Redesigning a minibinder for an actinomycete dehydratase, one mutant at a time

The target is a dehydratase from Actinomycetes, possibly a single domain of the full protein, and the binder is an 89-residue minibinder.

Target sequence: MTDVHELAAALREHLGARGETATTEVERGALRSFARATGDPHPVHHGDVAPPTYVAALRAPLPDLPRPAEPFRSHLHTDDEIVLHQPIRAGDVLETVAELTDVFVKEGRVGPMLFTQVTFTTTRDGEPVSTVAWTEVEHA
Starting binder sequence: MEFVFENDDLILIVDADFSVTIDEDGNVEAVAKSKLKLYRKDDDDGEPEIEVDGKIKIEQKSNFPDEDPKYEFELLPGGQFILIYRKSF

Co-folded model of the target and the binder:
Amino acid sequence: MTDVHELAAALREHLGARGETATTEVERGALRSFARATGDPHPVHHGDVAPPTYVAALRAPLPDLPRPAEPFRSHLHTDDEIVLHQPIRAGDVLETVAELTDVFVKEGRVGPMLFTQVTFTTTRDGEPVSTVAWTEVEHA
Amino acid sequence: MEFVFENDDLILIVDADFSVTIDEDGNVEAVAKSKLKLYRKDDDDGEPEIEVDGKIKIEQKSNFPDEDPKYEFELLPGGQFILIYRKSF
């Protein structure tokens, strides 16, 4: 049985850990597909400019992190905090890195709940493009 | 506003409030604040397995190509929100 507090303590020792950089070459077809799938009616987003939420699809490998002894049975995605510094266009070459940025525990009705935040930072030629902070809760 | 999602084992209830603010420089902040309640269907006590606050916040700096955008939030199956950017007429 996983001790959530011990796992949280182990994870806190890895705050700031980063995974390997992922490179994305932004394709016009991918932007069009994203806009159609999300129902975005804006004409510019069916062309060469990404809709604001496209950045949520920019992923990178997580760092190697402590894992629970058994997989958690319940999981929810609770928060997204997104900052957009620059628009994204077809033809852009983007670099994304994932970082463990927060870990905490809250007591729930049936036991402790583990919260983890991973932040994806995206750049173009070293300049900031976006950050996406994902927070998830897990429960045994 | 309340949304209900369901599969064979679980019910997820999302109760959310939405707001959008545009500052003097044209920066946009769109926020959906929510209460998330996850229930197991076979649980006899009527209480949620998980009850937590959730938030989606999108901050867009003013240097984007379109002026005076309108933003709407749409809740996808599974309790995730997306921002739909809509141009006003």

The starting binder was placed along the target strand running from Arg73 to Leu84. Its own fourth strand, around residues 49 to 60, paired with that strand through backbone hydrogen bonds from Lys55 to Glu59. Beside this pairing, the binder's Ile50 and Val52 lay against an oily patch that included the target's Leu76, Met113 and Phe115. The binder's only helix, near its C-terminus, covered target residues such as Thr38, His45 and Pro52. Charge mattered at the edges: the target offers Arg73 and Arg109 on one side and Asp79, Asp80 and Glu81 on the other. Every structure here, and every verdict on binding, was computed; nothing was measured.

The first mutant had tyrosine in place of Glu72, on the binder's helix. Carrying it, the binder was predicted to be about as strong as the starting design, which stayed the best design so far. Glu72 had made no lasting contact with the target. Tyr72 only grazed the target's Asp40, Pro41 and His42, probably too little to matter.

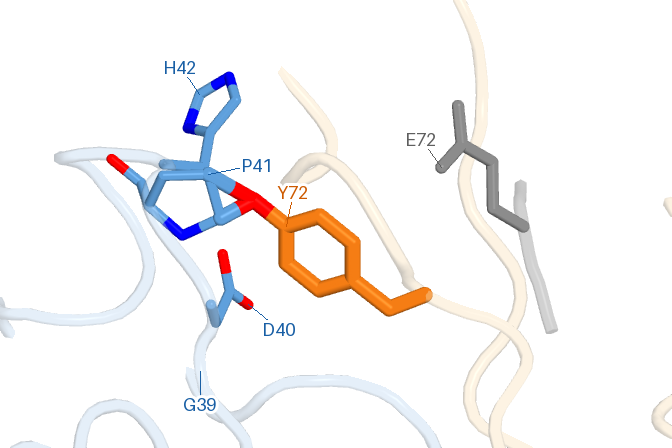
Close-up of tyrosine in place of Glu72, with the new side chain in orange, the old one in gray and the target's Gly39, Asp40, Pro41 and His42 in blue. Dashes in these pictures mark polar contacts in a single prediction; the text counts only contacts that most of the models share.

The next mutant combined tyrosine in place of Glu72 with alanine in place of Gly79, one helical turn or so further along. With both in place, the complex was predicted to be more stable, and this pair became the best design so far. The binder settled in a shifted position, where Tyr72 lay against the target's Pro52 and Ala79 lightly touched Thr38. Since the tyrosine alone had changed little, the alanine seems to have been needed, by itself or in partnership. Alanine favors a helix more than flexible glycine does, which may have helped.

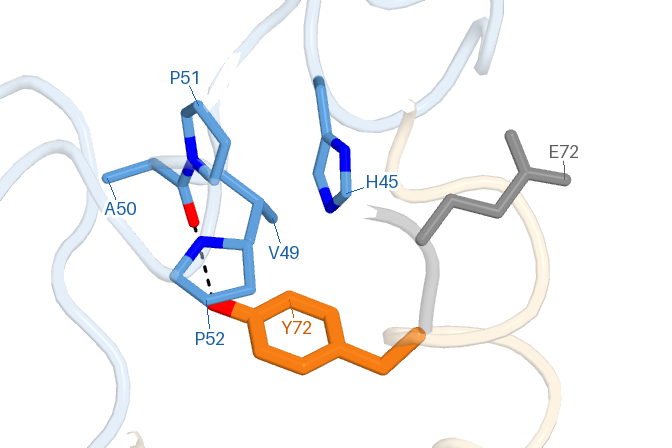
Close-up of tyrosine in place of Glu72 in the double mutant, with the target's His45, Val49, Ala50, Pro51 and Pro52.

Two substitutions on the binder's fourth strand followed: arginine in place of Glu49 and tyrosine in place of Glu59. With them, the binder was expected to bind far less tightly, and the best design so far was kept. Glu49 had formed a salt bridge with the target's Arg73, a hydrogen bond with Ser74 and a contact with His139, while Glu59 paired through its backbone with Ile82 and Leu84. The mutant gave no reliable arrangement to compare. Arg49 would have set positive charge near Arg73, a likely problem, though the pair cannot be separated.

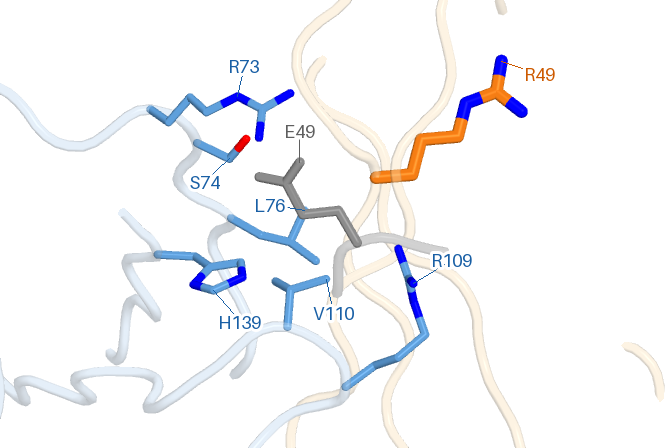
Close-up of arginine in place of Glu49, with the target's Arg73, Ser74, Leu76, Arg109, Val110 and His139.

Tryptophan in place of Asp42, in a binder loop, came next. Under this substitution, predicted affinity for the target went down sharply, and the mutant was dropped. Asp42 had paired its negative charge with the target's Arg73. Tryptophan has no charge to offer, which may be why the model could no longer place the binder with confidence.

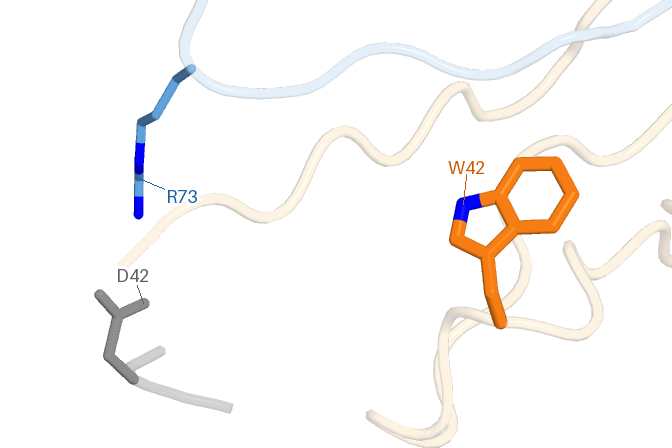
Close-up of tryptophan in place of Asp42, with the target's Arg73.

Two helix positions were then changed together: threonine in place of Ile84 and tyrosine in place of Ser88. The complex formed with this mutant was predicted to be no different from that of the best design so far, which remained in place. Ile84 had made only light contact with the target's Ala56, His77 and Asp80, and Thr84 still rested on His77. Ser88 had touched His77, whereas Tyr88 found no lasting partner. Contacts this modest were probably easy to trade.

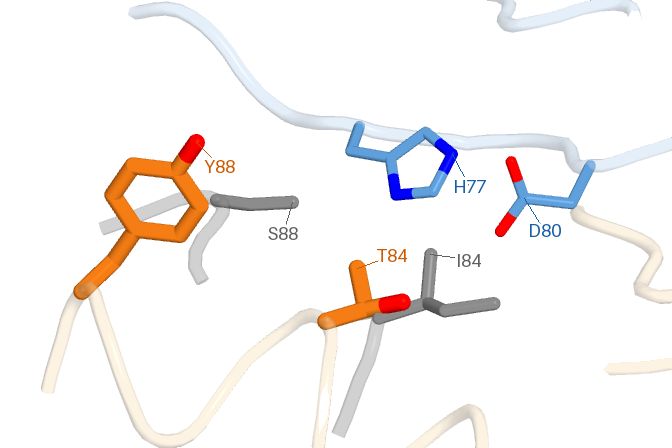
Close-up of threonine in place of Ile84 and tyrosine in place of Ser88, with the target's His77 and Asp80.

Leucine in place of Ser88 tested the end of the helix by itself. Where this substitution was made, the binder's affinity was predicted to be preserved, and the best design so far did not change. Leu88 gave up the contact with the target's His77 and gained none of its own. The side chain at 88 therefore appears to have carried little of the binding.

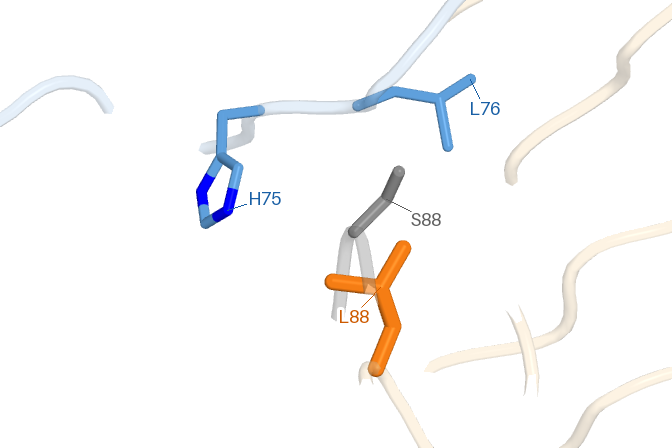
Close-up of leucine in place of Ser88, with the target's His75 and Leu76.

Four substitutions were spread across the strands and a neighboring loop: histidine in place of Leu36, isoleucine in place of Val52, valine in place of Ile58 and tyrosine in place of Lys61. Carrying all four, the binder was predicted to be much weaker than the best design so far, and none was kept. Leu36 had covered the target's Leu76 and Thr78, Val52 had met Met113, and Ile58 had sat between Ile82 and Leu84. Lys61 had touched Val83 and His85 and paired through its backbone with Leu84. No dependable arrangement survived. Histidine is more polar than leucine and so a doubtful partner for Leu76, but the blame cannot be assigned among the four.

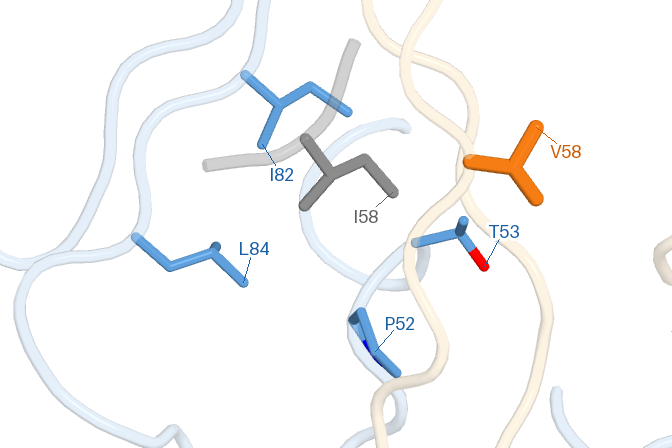
Close-up of valine in place of Ile58, with the target's Pro52, Thr53, Ile82 and Leu84.

Another mutant paired tyrosine in place of Asp53, on the fourth strand, with glutamine in place of Glu67, in the loop before the helix. With both acquired, the complex was predicted to be far less stable, so the best design so far stood. Asp53 had only brushed the target's Thr78 and Asp79, and Glu67 had been just as lightly engaged with Val49 and Arg89. Such faint contacts do not explain so large a predicted loss.

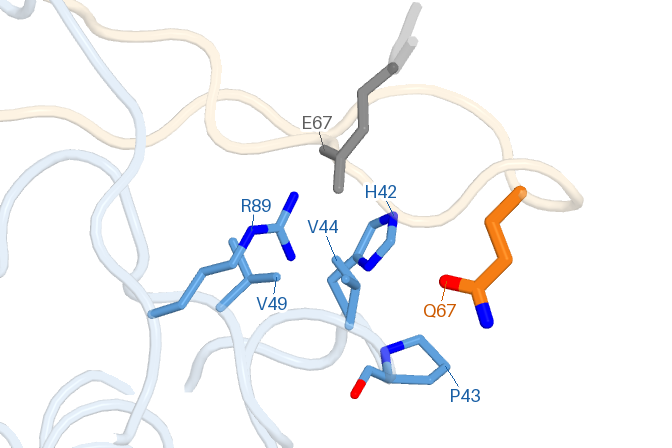
Close-up of glutamine in place of Glu67, with the target's His42, Pro43, Val44, Val49 and Arg89.

Tryptophan in place of Pro48 altered the loop leading into the fourth strand. With it, the binder was expected to bind far less tightly, and the substitution was rejected. The backbone of Pro48 had hydrogen-bonded to the target's Arg109, and no trustworthy placement remained for the mutant. Tryptophan is much bulkier than proline and may not have fitted this turn.

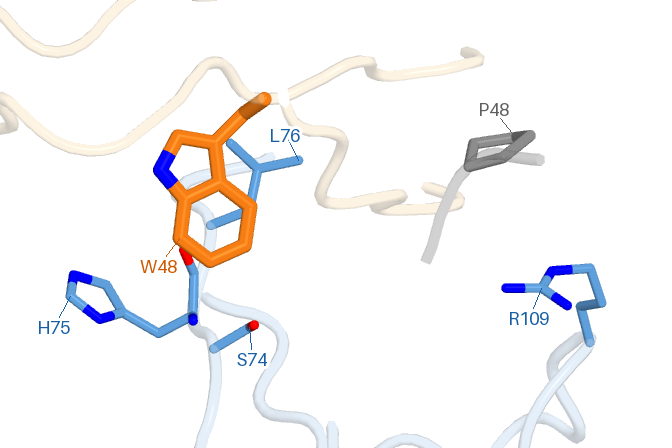
Close-up of tryptophan in place of Pro48, with the target's Ser74, His75, Leu76 and Arg109.

Isoleucine in place of Pro77 fell within the helix. Under this substitution, predicted affinity for the target went up, and the mutant became the best design so far. Neither Pro77 nor Ile77 touched the target, so the gain was presumably indirect. Proline fits poorly inside a helix, and isoleucine may have let this one form more cleanly. Elsewhere, contacts were exchanged: Val52 reached the target's Phe115 and Leu76 reached Thr53, while Ser88 left His77.

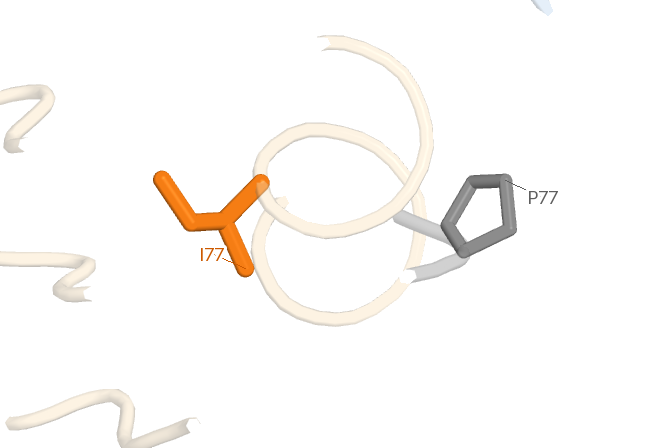
Close-up of isoleucine in place of Pro77, where no target residue is close enough to be drawn.

Next came threonine in place of Glu59 with phenylalanine in place of Ile84. The complex formed with this mutant was predicted to be no different from before, and the best design so far was retained. Thr59 kept the backbone pairing with the target's Ile82 and Leu84 and the contact with Val83. Phe84 stayed on His77 but lost Asp80. With the strand pairing intact, little seems to have been at stake.

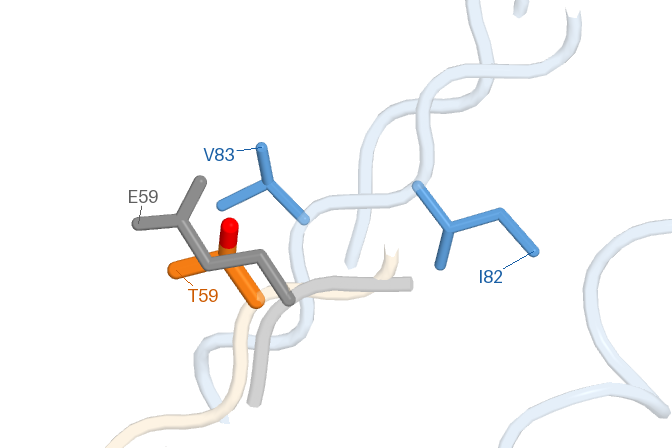
Close-up of threonine in place of Glu59, with the target's Ile82 and Val83.

One mutant joined leucine in place of Glu59 to three helix substitutions: tryptophan in place of Phe73, aspartate in place of Leu75 and valine in place of Leu76. Where these four were made, the binder's affinity was predicted to climb, and all four were carried forward. Leu59 kept both the backbone pairing and the contact with the target's Val83, now with an oily side chain in place of a charged one. Trp73 and Val76 both rested on Pro52, as their predecessors had, and Asp75 made no lasting contact. The binder's Asp68 also gained a hydrogen bond to His42. Better-matched polarity at 59 may have contributed, but the group cannot be divided.

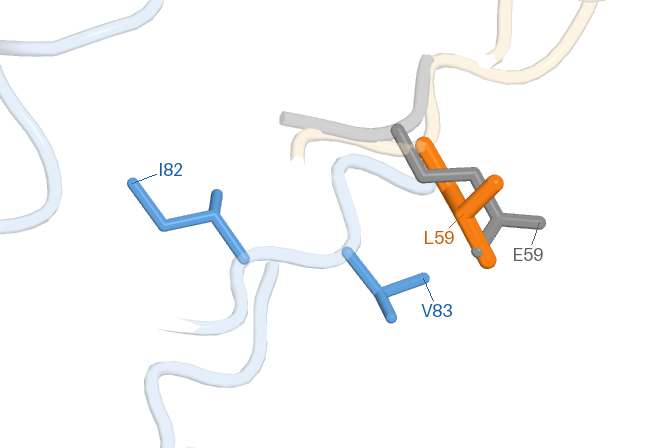
Close-up of leucine in place of Glu59, with the target's Ile82 and Val83.

Isoleucine in place of Leu59 then tested that position alone. Carrying it, the binder was predicted to be weaker than the best design so far, and leucine was kept. The backbone pairing with the target's Ile82 and Leu84 held, but the side chain lost its contact with Val83. Isoleucine is just as oily as leucine, so the difference more likely lay in its shape.

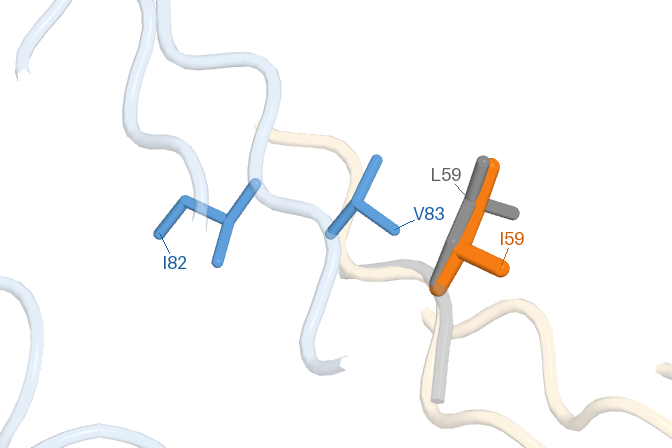
Close-up of isoleucine in place of Leu59, with the target's Ile82 and Val83.

A further mutant carried leucine in place of Glu49, glutamate in place of Lys55, glutamate in place of Asp68 and methionine in place of Leu83. With these four, the complex was predicted to be less stable, and none was adopted. Leu49 lost the salt bridge with the target's Arg73, and Glu55 lost the one with Glu81, though its backbone pairing survived. Glu68 no longer reached His42, and Met83 kept Thr38 but not Phe34. The most likely cause was lost charge pairing, with Glu55 now facing another acid, but the four were not tested separately.

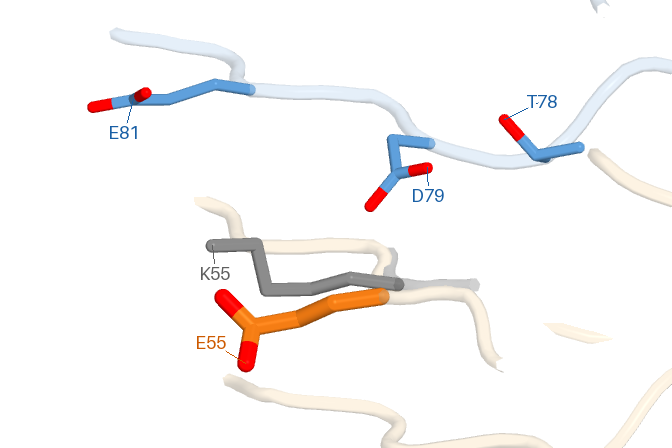
Close-up of glutamate in place of Lys55, with the target's Thr78, Asp79 and Glu81.

Four more substitutions were tried together: asparagine in place of Asp66, alanine in place of Val76, histidine in place of Gln80 and threonine in place of Ile84. With them, the binder was expected to bind just as tightly, and the best design so far was left as it was. Asn66 lost the target's His42, and Ala76 exchanged Pro52 for a light touch on Thr53. His80 kept Thr53 and its hydrogen bond to Asp80 while adding Ile82, and Thr84 held on to His77 and Trp134. These small gains and losses may have balanced. The salt bridge between Lys55 and Glu81 also vanished, so its loss alone need not be costly.

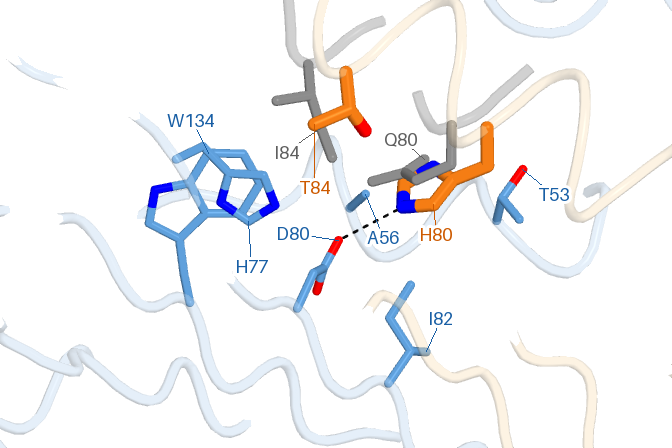
Close-up of histidine in place of Gln80 and threonine in place of Ile84, with the target's Thr53, Ala56, His77, Asp80, Ile82 and Trp134.

Tyrosine in place of Glu47 changed the loop beside the target's Arg109. Under this substitution, predicted affinity fell steeply, and the mutant was discarded. Glu47 had lain against Arg109, whereas Tyr47 had no lasting contact and the whole binder moved. Leu59 also came away from Val83. Losing a negative charge next to an arginine is a plausible cause.

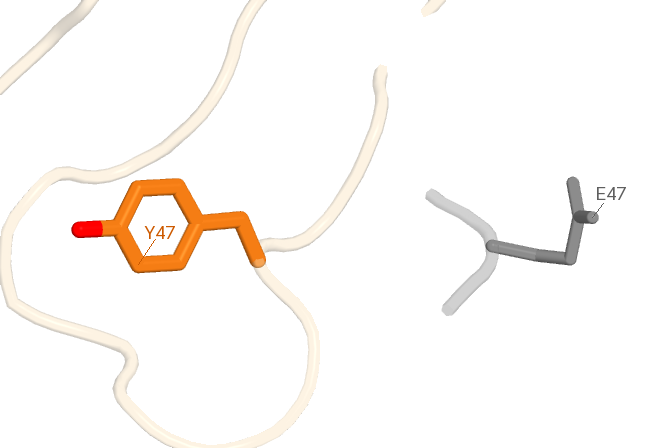
Close-up of tyrosine in place of Glu47, where no target residue is close enough to be drawn.

Another mutant placed aspartate in place of Pro48 and glutamine in place of Phe64, in loops at either end of the fourth strand. The complex formed with it was predicted to be looser than with the best design so far, and neither substitution was taken up. Asp48 gained a salt bridge with the target's Arg73, but the backbone hydrogen bond to Arg109 disappeared, as did the salt bridges from the binder's Asp43 to Arg73 and Asp45 to Arg109. Gln64 kept Pro87 but lost Leu84, His85 and Gln86. A polar side chain probably suited that oily contact less well, though the two changes were not separated.

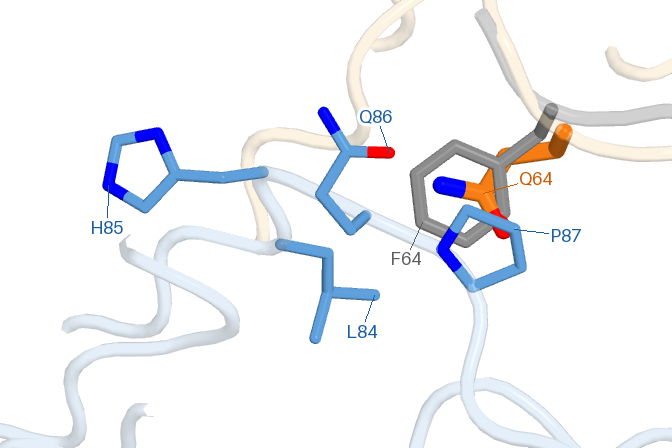
Close-up of glutamine in place of Phe64, with the target's Leu84, His85, Gln86 and Pro87.

The best design overall was therefore the one with Leu59, Tyr72, Trp73, Asp75, Val76, Ile77 and Ala79. It was predicted to bind far better than the starting binder.

Final binder sequence: MEFVFENDDLILIVDADFSVTIDEDGNVEAVAKSKLKLYRKDDDDGEPEIEVDGKIKILQKSNFPDEDPKYYWEDVIGAQFILIYRKSF

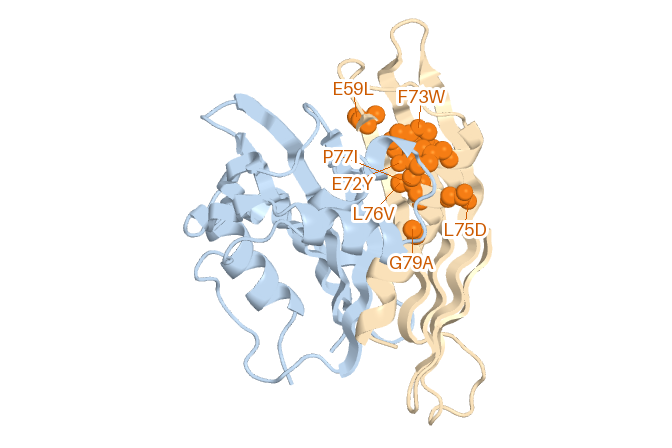
The whole final complex, with the target in pale blue, the binder in pale orange and the side chains that differ from the start as orange spheres.

For this target, the predictions favor a binder built around a strand that pairs with target residues Thr78 to Leu84. At 59, on that strand, they favor leucine against Val83: isoleucine alone was worse, while threonine, tested with another change, was neutral. Ile50, Val52 and Ile58 supply the oily surface beside it, and Phe64 does the same near Leu84 and Pro87.

Around Arg73 and Arg109, the predictions favor acids. Glu47 is the clearest case in the final interface, and Glu49, Asp43 and Asp45 fit the same picture. Asp42 also resisted replacement, although it makes no listed contact in the final model. Pro48 is best left alone, since both mutants that changed it fared worse. Lys55 suits the acidic stretch near Glu81, with the caution that its salt bridge came and went.

On the helix, the predictions favor isoleucine over proline at 77, and alanine at 79 together with tyrosine at 72. Trp73 and Val76 sit well on Pro52, but their separate worth is unknown. Positions 84 and 88 look forgiving. What to avoid is positive charge or bulk where the binder meets the two arginines, and polar side chains where it meets the oily surface.